The target is large ribosomal subunit protein eL18 from Candidatus Heimdallarchaeota.

Target sequence: MPKRTGPTDSNLIEVINLLKKLSSEHDVQIWKTVAEKLEKPRRQRATVNLSKINRYVNNDEIAVVPGSVLSSGVLDHPVTIAALRFSENAKAKIADSNSKMMTLTELIKNPPEPKKVKIIV

Starting nanobody binder, numbered sequentially along the chain: QVQLQESGGGLVQSGGSLRLSCAASRNITDFIYVGWYRQAPGNQRELVASIFSSGYTKYVDSVKGRFTISRDIAENTVYLQMNSLNPEDTAVYYCKGTELDDGELYSYWGKGTQVTVSS

Co-folded model of the target and the binder:
């Protein structure tokens, strides 16, 4: 069994802690919810295809995926997507649809209004 | 070194208004948020209102409808317009800017400005 879970675990811990601090300072529950979902073991974290994002997220909303975004499906309208990881094919499809992708750290640096956030799992 | 300087405090009668200013030594959009906090004697410092880098604002319930946080990015200044003041609003008001740099949150506080509301 590999003993190293690598630097990604320390970066993940940083994102989790930042989300919790942002939530507690302003009493905004949605960021704590994202942090808690990220705390799950890797096998239990969200893995979400573009088709699900397309179905549930409108142009003026932000999809927050506490996990990985995969490339199955299409985006038939522009969306903004924040996630821990994106597959290379998902990145290409997001760009092709005039959509935006960002890391969770980038989301934290410029937090949107909570009402515009949809957590997709 | 980031510096924040509050101004605009003073003595005002109940029902009156004051406008606080927080002048920053750097671009205020570099902060994740700038917040106004207050501390009455014997109490812990508490959040009053915040303005985020995106322009989104948040207020505590006790000041909603009476206080308005705003900013002038060109002047690197954040404002708190306080209307319908009552004696319970008496406190030292502090400005705080919080930034994310290299995975860490850094907070910078002003020195505070006294607001006193007489009955």
């Amino acid at each position: 069994m590999p003993k190293r879970t690598g630097p990604t675990d320390s970066n993940l811990i940083e994102v989790i802690n930042l989300l919790k601090k942002l939530s507690s300072e302003h009493d905004v529950q949605i960021w704590k919810t994202v942090a808690e979902k990220l705390e799950k073991p890797r096998r239990q974290r969200a893995t979400v295809n573009l088709s699900k994002i397309n179905r549930y997220v409108n142009n003026d909303e932000i999809a927050v995926v506490p996990g990985s975004v995969l490339s199955s499906g299409v985006l038939d309208h522009p969306v903004t997507i924040a996630a821990l990881r994106f597959s290379e094919n998902a990145k290409a499809k997001i760009a092709d649809s005039n959509s935006k992708m960002m890391t969770l750290t980038e989301l934290i640096k410029n937090p949107p209004e909570p009402k515009k956030v949809k957590i997709i799992v | 070194q980031v510096q924040l300087q509050e101004s605009g405090g003073g003595l005002v009668q109940s029902g009156g208004s004051l406008r606080l200013s927080c002048a920053a030594s750097r671009n205020i959009t570099d902060f994740i948020y700038v917040g106004w906090y207050r501390q009455a004697p014997g109490n812990q410092r508490e959040l009053v209102a915040s303005i985020f880098s995106s322009g989104y604002t948040k207020y505590v319930d006790s000041v909603k409808g009476r206080f308005t946080i705003s900013r002038d990015i060109a002047e690197n200044t954040v404002y708190l317009q306080m209307n319908s003041l009552n004696p319970e609003d008496t406190a030292v008001y502090y400005c705080k800017g919080t930034e994310l740099d290299d995975g860490e949150l850094y907070s910078y506080w002003g020195k505070g400005t006294q607001v006193t509301v007489s009955s």

None of these binders has been made or assayed; all structures and outcomes are computed predictions.

Step 1 makes the mutation Tyr56→Arg in the binder's CDR2 loop, where the tyrosine rests against the target's Glu113 and Pro114. For this binder, the mutation is predicted to hinder binding severely. The variant has no reliable modelled placement on the target. An arginine near a glutamate might seem attractive, but aromatic rings pack well against proline, and that fit probably matters more here than charge.

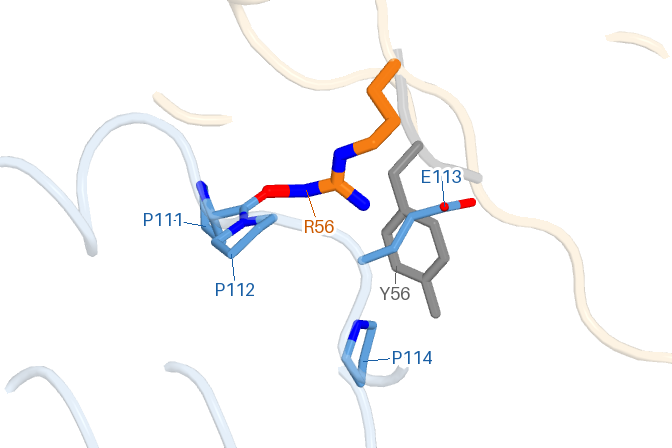
Binder Tyr56→Arg, with the old side chain in gray, the new one in orange and target residues Pro111 to Pro114 in blue. In every panel, a dashed line is a polar contact in that particular model; some don't hold up in repeat predictions, and the text doesn't count them.

Step 2 tries Phe52→Trp in CDR2, where the phenylalanine lies against the target's His26 and Pro111. Next to the running best, still the starting design, this variant is predicted to bind far worse. Tryptophan keeps both partners and reaches target Leu22, while binder Tyr33 gains a hydrogen bond to target Glu25. These contacts do not explain the loss.

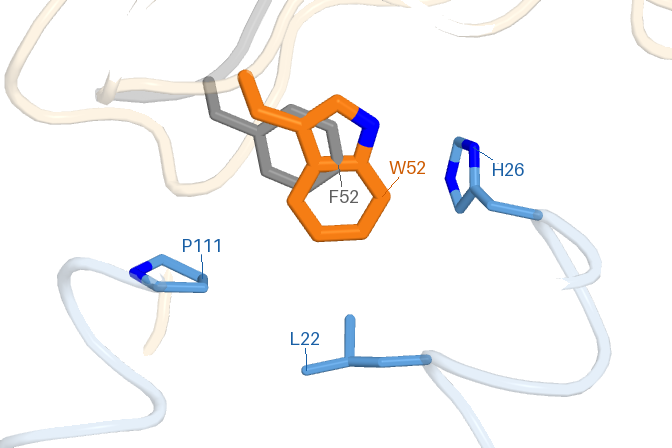
Binder Phe52→Trp beside target Leu22, His26 and Pro111.

Step 3 combines Tyr33→Ile in CDR1 with Ser53→Thr in CDR2. The tyrosine touches target Glu25 and His26, and the serine hydrogen-bonds to target Asn110 and the backbone of Lys109. The binder bearing both mutations is expected to engage the target much less tightly than the running best does. Ile33 retains only target His26, and Thr53 rests on target Asn110 without the serine's hydrogen bonds. Some new packing appears elsewhere, but binder Tyr37 and Ser54 lose their bonds to target Glu25 and Asn110, respectively, and binder Phe52 leaves target His26. These losses may account for the result, though neither mutation can be blamed alone.

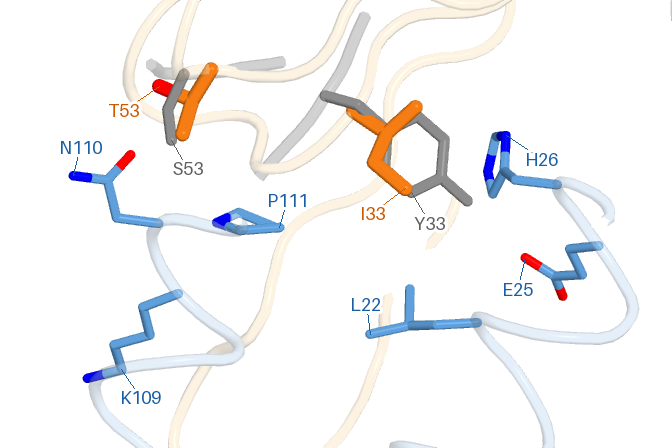
Binder Tyr33→Ile and Ser53→Thr with target Glu25, His26, Lys109 and Asn110.

Step 4 makes Ser53→Arg, replacing the same serine that bonds to target Asn110 and the Lys109 backbone. The mutation is predicted to be roughly binding-neutral, and it is not carried forward. Arginine keeps the bond to the target's Lys109 backbone but not the one to Asn110, and binder Ser54 loses its bond to the backbone of target Pro111. This suggests that the bond to Lys109 is the one that counts.

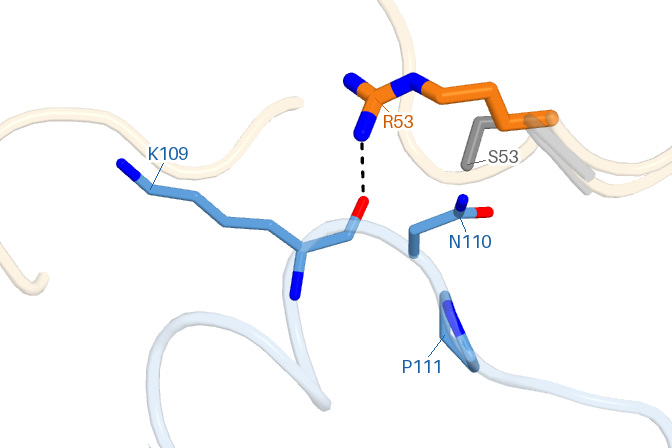
Binder Ser53→Arg beside target Lys109, Asn110 and Pro111.

Step 5 pairs Tyr56→Asn with Leu105→Ser in CDR3. The tyrosine covers target Glu113 and Pro114, while the leucine sits on Leu18 and Lys21 in a target helix. Compared with the running best, the variant is computed to bind far worse. No dependable binding arrangement emerges. Both mutations exchange a packing surface for a smaller polar group, so either or both could be responsible.

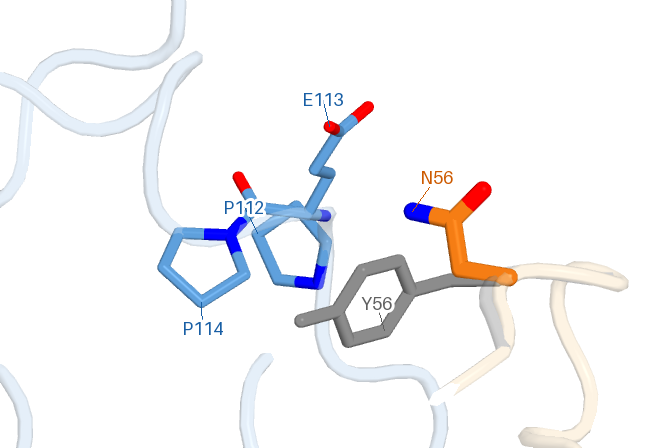
Binder Tyr56→Asn near target Pro112, Glu113 and Pro114, with the variant laid onto the earlier design's pose.

Step 6 combines Tyr33→Trp with Ser53→Arg. The tyrosine lies against target Glu25 and His26, and the serine bonds to target Asn110 and the Lys109 backbone. The binder bearing this pair is predicted to engage the target more tightly, and it becomes the running best. Trp33 keeps the tyrosine's partners and adds target Leu22. Arg53 holds the bond to the target's Lys109 backbone, although binder Ser54 gives up its bonds to target Asn110 and Pro111. Since Ser53→Arg alone is about neutral, the gain probably comes from the tryptophan, whose larger ring system can cover more of the helix's nonpolar surface.

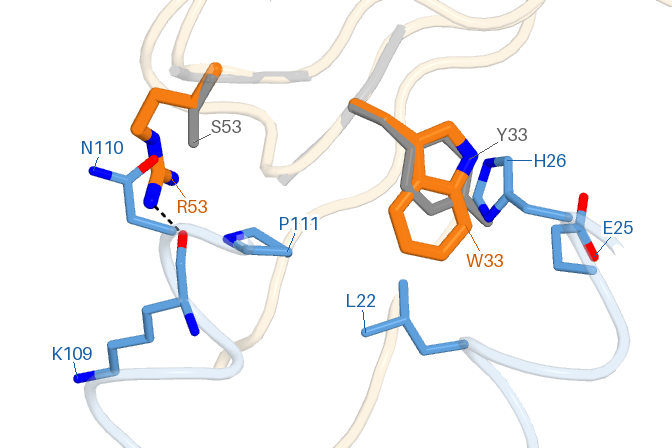
Binder Tyr33→Trp and Ser53→Arg with target Leu22, Glu25, His26 and Lys109 to Pro111.

Step 7 introduces Ser54→Ala and Tyr56→Arg in CDR2. The serine now only grazes target Asn110 and Pro111, while the tyrosine still rests on target Glu113 and Pro114. Together, the mutations are predicted to hinder binding greatly. The binder cannot be placed with confidence. As Tyr56→Arg alone does the same in step 1, it is the likelier cause.

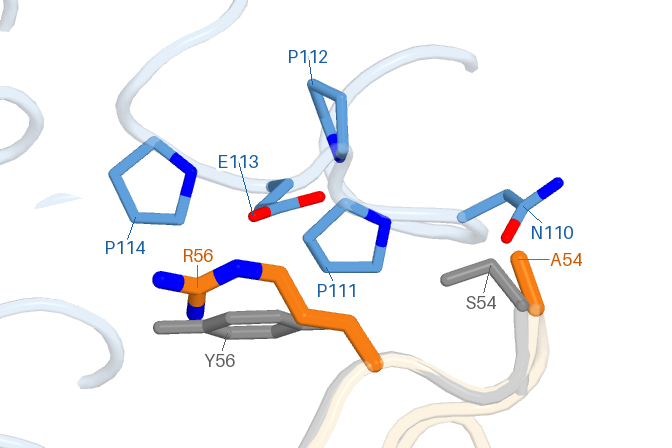
Binder Ser54→Ala and Tyr56→Arg near target Asn110 to Pro114, with the variant overlaid on the earlier design's pose.

Step 8 makes Phe52→Val, replacing the ring that contacts target His26 and Pro111. Next to the running best, the valine variant is expected to bind much worse. Its position on the target is uncertain. Valine is hydrophobic but probably too short to span these partners. Because the larger tryptophan also fares badly, the site seems to prefer phenylalanine's particular shape.

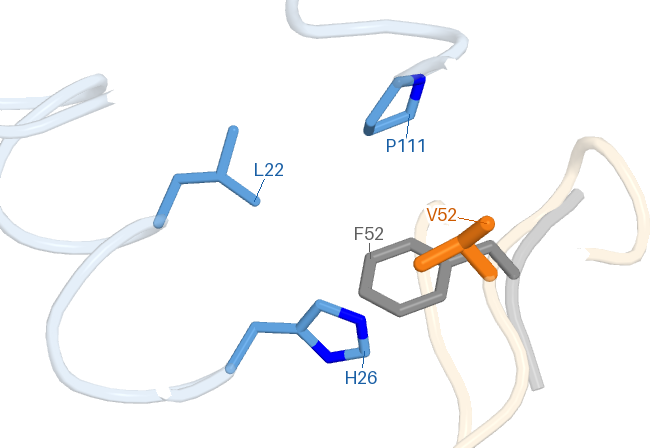
Binder Phe52→Val beside target Leu22, His26 and Pro111.

Step 9 tries Arg53→Gln, where the arginine hydrogen-bonds to the backbone of target Lys109. The binder bearing glutamine is predicted to engage the target far less tightly than the running best does. Gln53 merely brushes target Lys109 and Asn110, while binder Ser54 regains its backbone bond to Asn110. The likely cost is the missing bond to Lys109, which both serine and arginine supply.

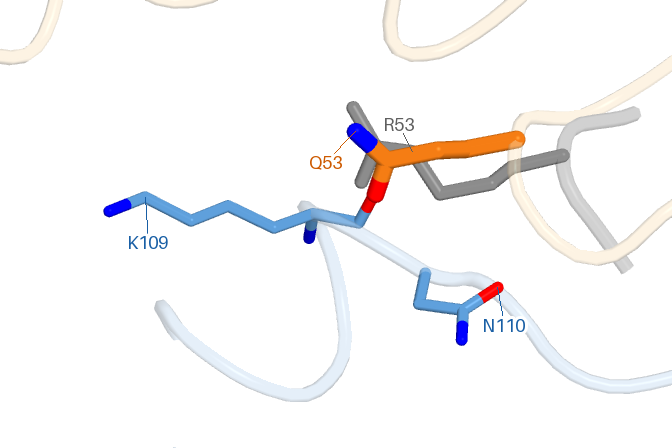
Binder Arg53→Gln beside target Lys109 and Asn110.

Step 10 makes Arg53→Glu, reversing the charge of the residue bonded to the target's Lys109 backbone. For this binder, the mutation is computed to hinder binding severely. Glu53 hardly reaches Lys109 and forms no salt bridge with it. Binder Phe52 gains contact with target Leu22, but binder Ile32 loses target Pro111, and binder Lys96 comes near the like charge of target Lys21. Loss of the backbone bond is again a plausible cause, perhaps compounded by these shifts.

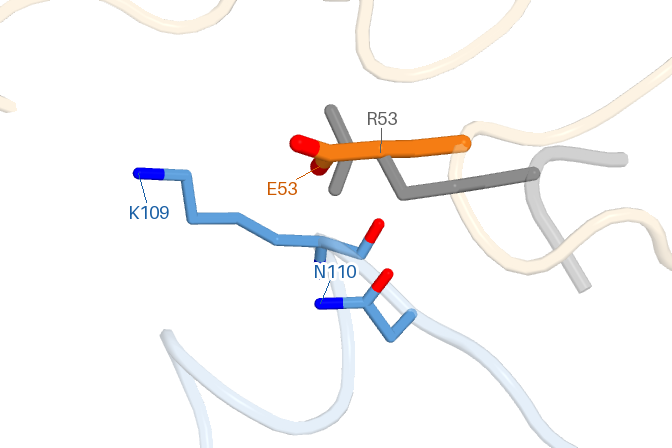
Binder Arg53→Glu beside target Lys109 and Asn110.

Step 11 makes Leu105→Phe in CDR3, where the leucine touches target Leu18 and Lys21. Next to the running best, this variant is predicted to bind better, and it takes over as the running best. Phenylalanine keeps those contacts and extends to target Leu22 and Ile108. Its broad ring probably fills the hydrophobic patch between the target's helices more completely.

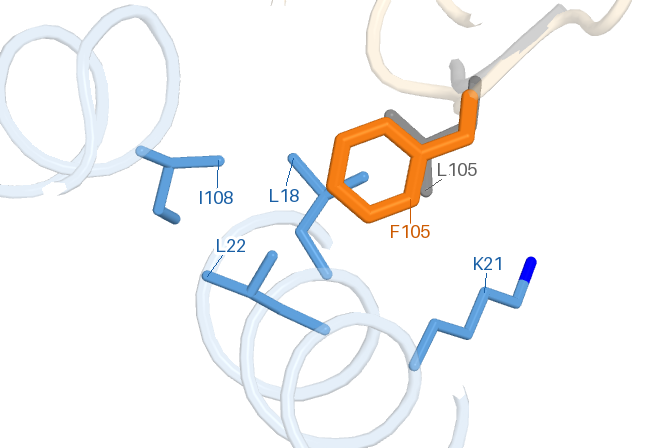
Binder Leu105→Phe among target Leu18, Lys21, Leu22 and Ile108.

Step 12 joins Phe52→Gly with Tyr56→Asp. The phenylalanine meets target His26 and Pro111, and the tyrosine meets target Glu113 and Pro114. The binder bearing both is expected to hold the target much less tightly than the running best does. There is no trustworthy model of the complex. Removing the rings probably strips away important packing, and aspartate may also repel target Glu113, but these effects cannot be separated.

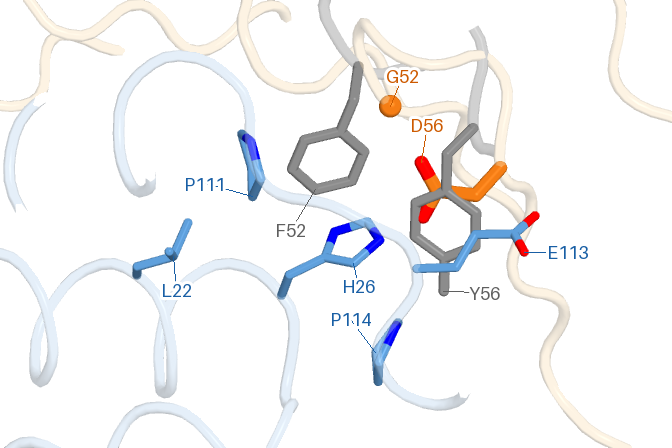
Binder Phe52→Gly and Tyr56→Asp with target His26, Pro111, Glu113 and Pro114.

Step 13 tries Ser54→Lys, at a serine in only glancing contact with target Asn110 and Pro111. The mutation is predicted to be about binding-neutral and is not kept. Lysine lies along target Asn110, Pro111 and Pro112, and binder Tyr56 gains packing against Pro112 and a hydrogen bond to its backbone. The added contacts bring no clear benefit, perhaps because restraining a flexible side chain has its own cost.

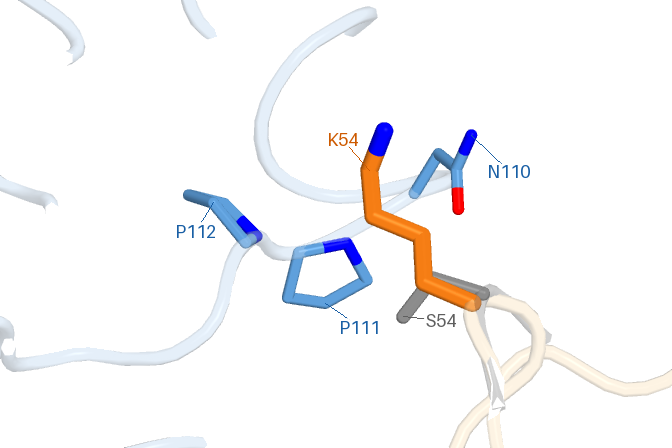
Binder Ser54→Lys beside target Asn110, Pro111 and Pro112.

Step 14 makes Lys96→Arg in CDR3, where the lysine forms a salt bridge with target Glu25. The variant is modelled as binding about as well as the running best, so lysine stays. Arginine preserves the salt bridge, while the binder's framework residue Tyr37 loses its hydrogen bond and packing with Glu25. Either positive side chain appears able to serve this glutamate.

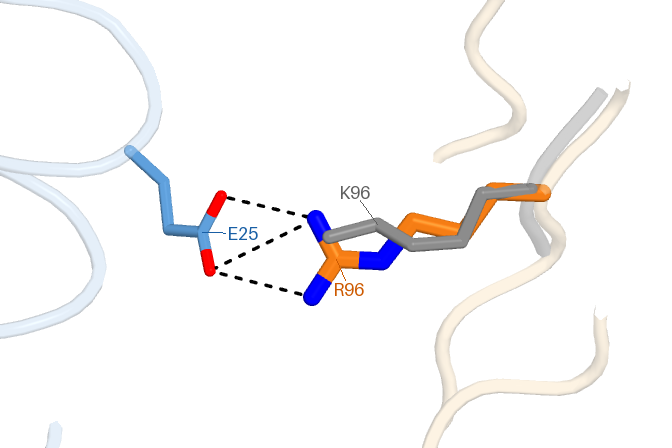
Binder Lys96→Arg beside target Glu25.

Step 15 combines Ile32→Val in CDR1 with Ser54→Ala. The isoleucine rests on target Lys109 and Pro111, and the serine skims target Asn110 and Pro111. The binder bearing these mutations is predicted to engage the target about as tightly as the running best does, and neither is carried forward. Val32 keeps the isoleucine's partners, and Ala54 bonds to target Asn110 through its own backbone. Binder Arg53 and Tyr56 add contacts with target Asn110 and Pro112, respectively. The trimming is probably tolerated because the existing packing survives.

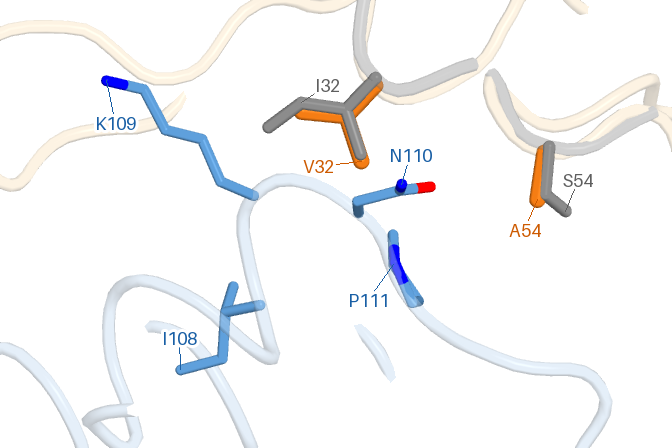
Binder Ile32→Val and Ser54→Ala with target Ile108 to Pro111.

Step 16 pairs Phe52→Gly with Ser54→Tyr. The phenylalanine sits against target His26 and Pro111, whereas the serine scarcely meets target Asn110 and Pro111. For this binder, the pair is predicted to hinder binding greatly. No convincing placement is found. A new ring nearby apparently cannot stand in for binder Phe52, although the tyrosine's own effect is unknown.

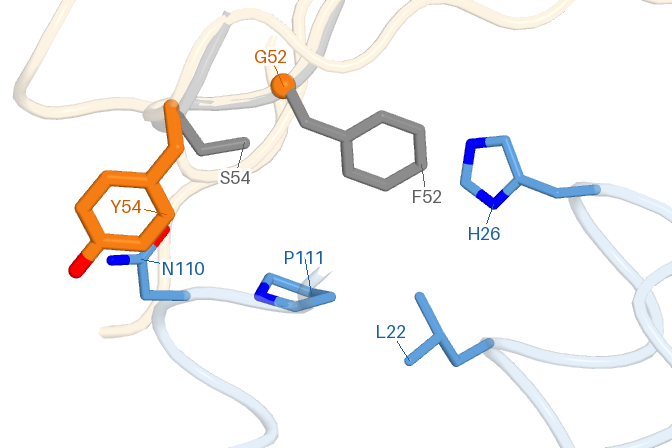
Binder Phe52→Gly and Ser54→Tyr near target Leu22, His26, Asn110 and Pro111, with the variant laid onto the earlier design's pose.

Step 17 introduces Arg53→Tyr and Tyr56→Arg. The existing arginine bonds to the target's Lys109 backbone, and the existing tyrosine covers target Glu113 and Pro114. Next to the running best, the variant is computed to bind far worse. Its modelled position is too uncertain for contacts to be read. The swap leaves the loop's composition unchanged, suggesting that what matters is where the ring and the charge sit.

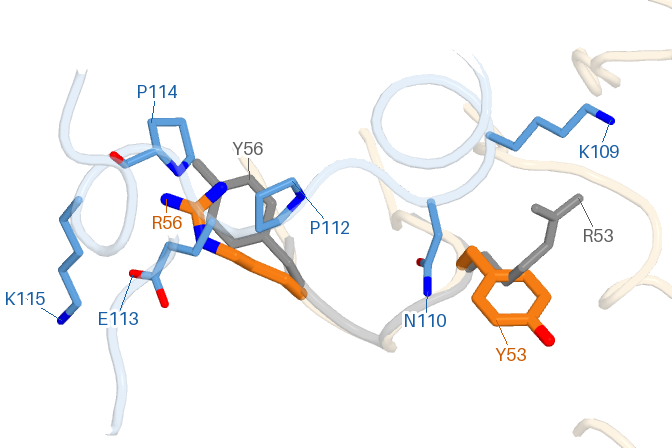
Binder Arg53→Tyr and Tyr56→Arg near target Lys109, Asn110, Glu113 and Pro114, with the variant overlaid on the earlier design's pose.

Step 18 makes Ser50→Pro in CDR2, where the serine hydrogen-bonds to target His26. The binder bearing proline is predicted to engage the target much less tightly than the running best does. It settles into no reliable binding arrangement. Proline lacks the hydroxyl and constrains the backbone, so it may both remove the bond and distort the start of the loop.

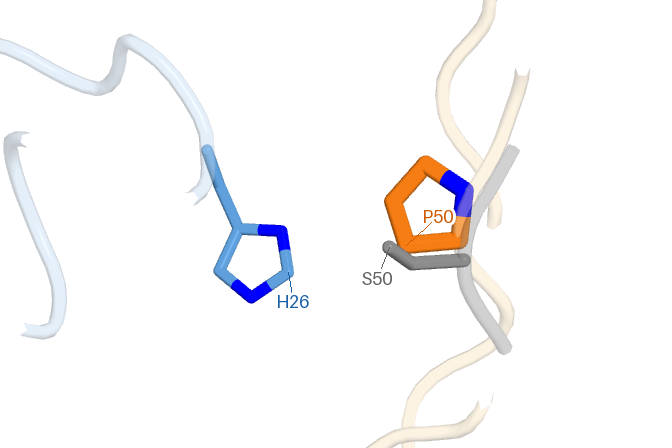
Binder Ser50→Pro beside target His26.

The best design overall carries Tyr33→Trp, Ser53→Arg and Leu105→Phe. It is predicted to bind far better than the starting design, and its interface is modelled with confidence.

Final binder sequence: QVQLQESGGGLVQSGGSLRLSCAASRNITDFIWVGWYRQAPGNQRELVASIFRSGYTKYVDSVKGRFTISRDIAENTVYLQMNSLNPEDTAVYYCKGTELDDGEFYSYWGKGTQVTVSS

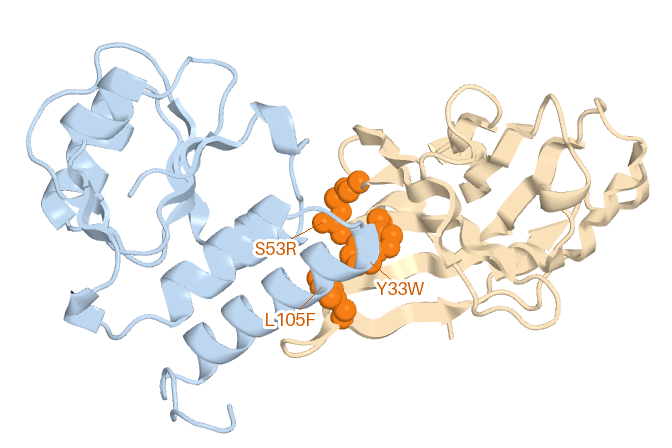
The whole final complex, with the target in pale blue, the binder in pale orange and the side chains that differ from the start as orange spheres.

Against this target, the predictions favor a binder with well-fitted aromatic side chains. Binder Trp33 covers target Leu22, Glu25 and His26, and binder Phe105 covers target Leu18, Lys21, Leu22 and Ile108. Phenylalanine is preferred at binder position 52, against target His26 and Pro111, and tyrosine at 56, against target Glu113 and Pro114. Binder Ile32 and Leu100 add aliphatic packing around target Lys109.

The favored polar features on the binder are a serine at 50 that bonds to target His26, a serine or arginine at 53 that bonds to the target's Lys109 backbone, and a lysine or arginine at 96 that pairs with target Glu25. Binder position 54 is more forgiving, accepting lysine, or alanine alongside valine at 32. The predictions argue against enlarging or shrinking the binder's Phe52, trading its Tyr56 ring for a charged or small polar group, placing proline at 50, or choosing a residue at 53 that gives up the backbone bond.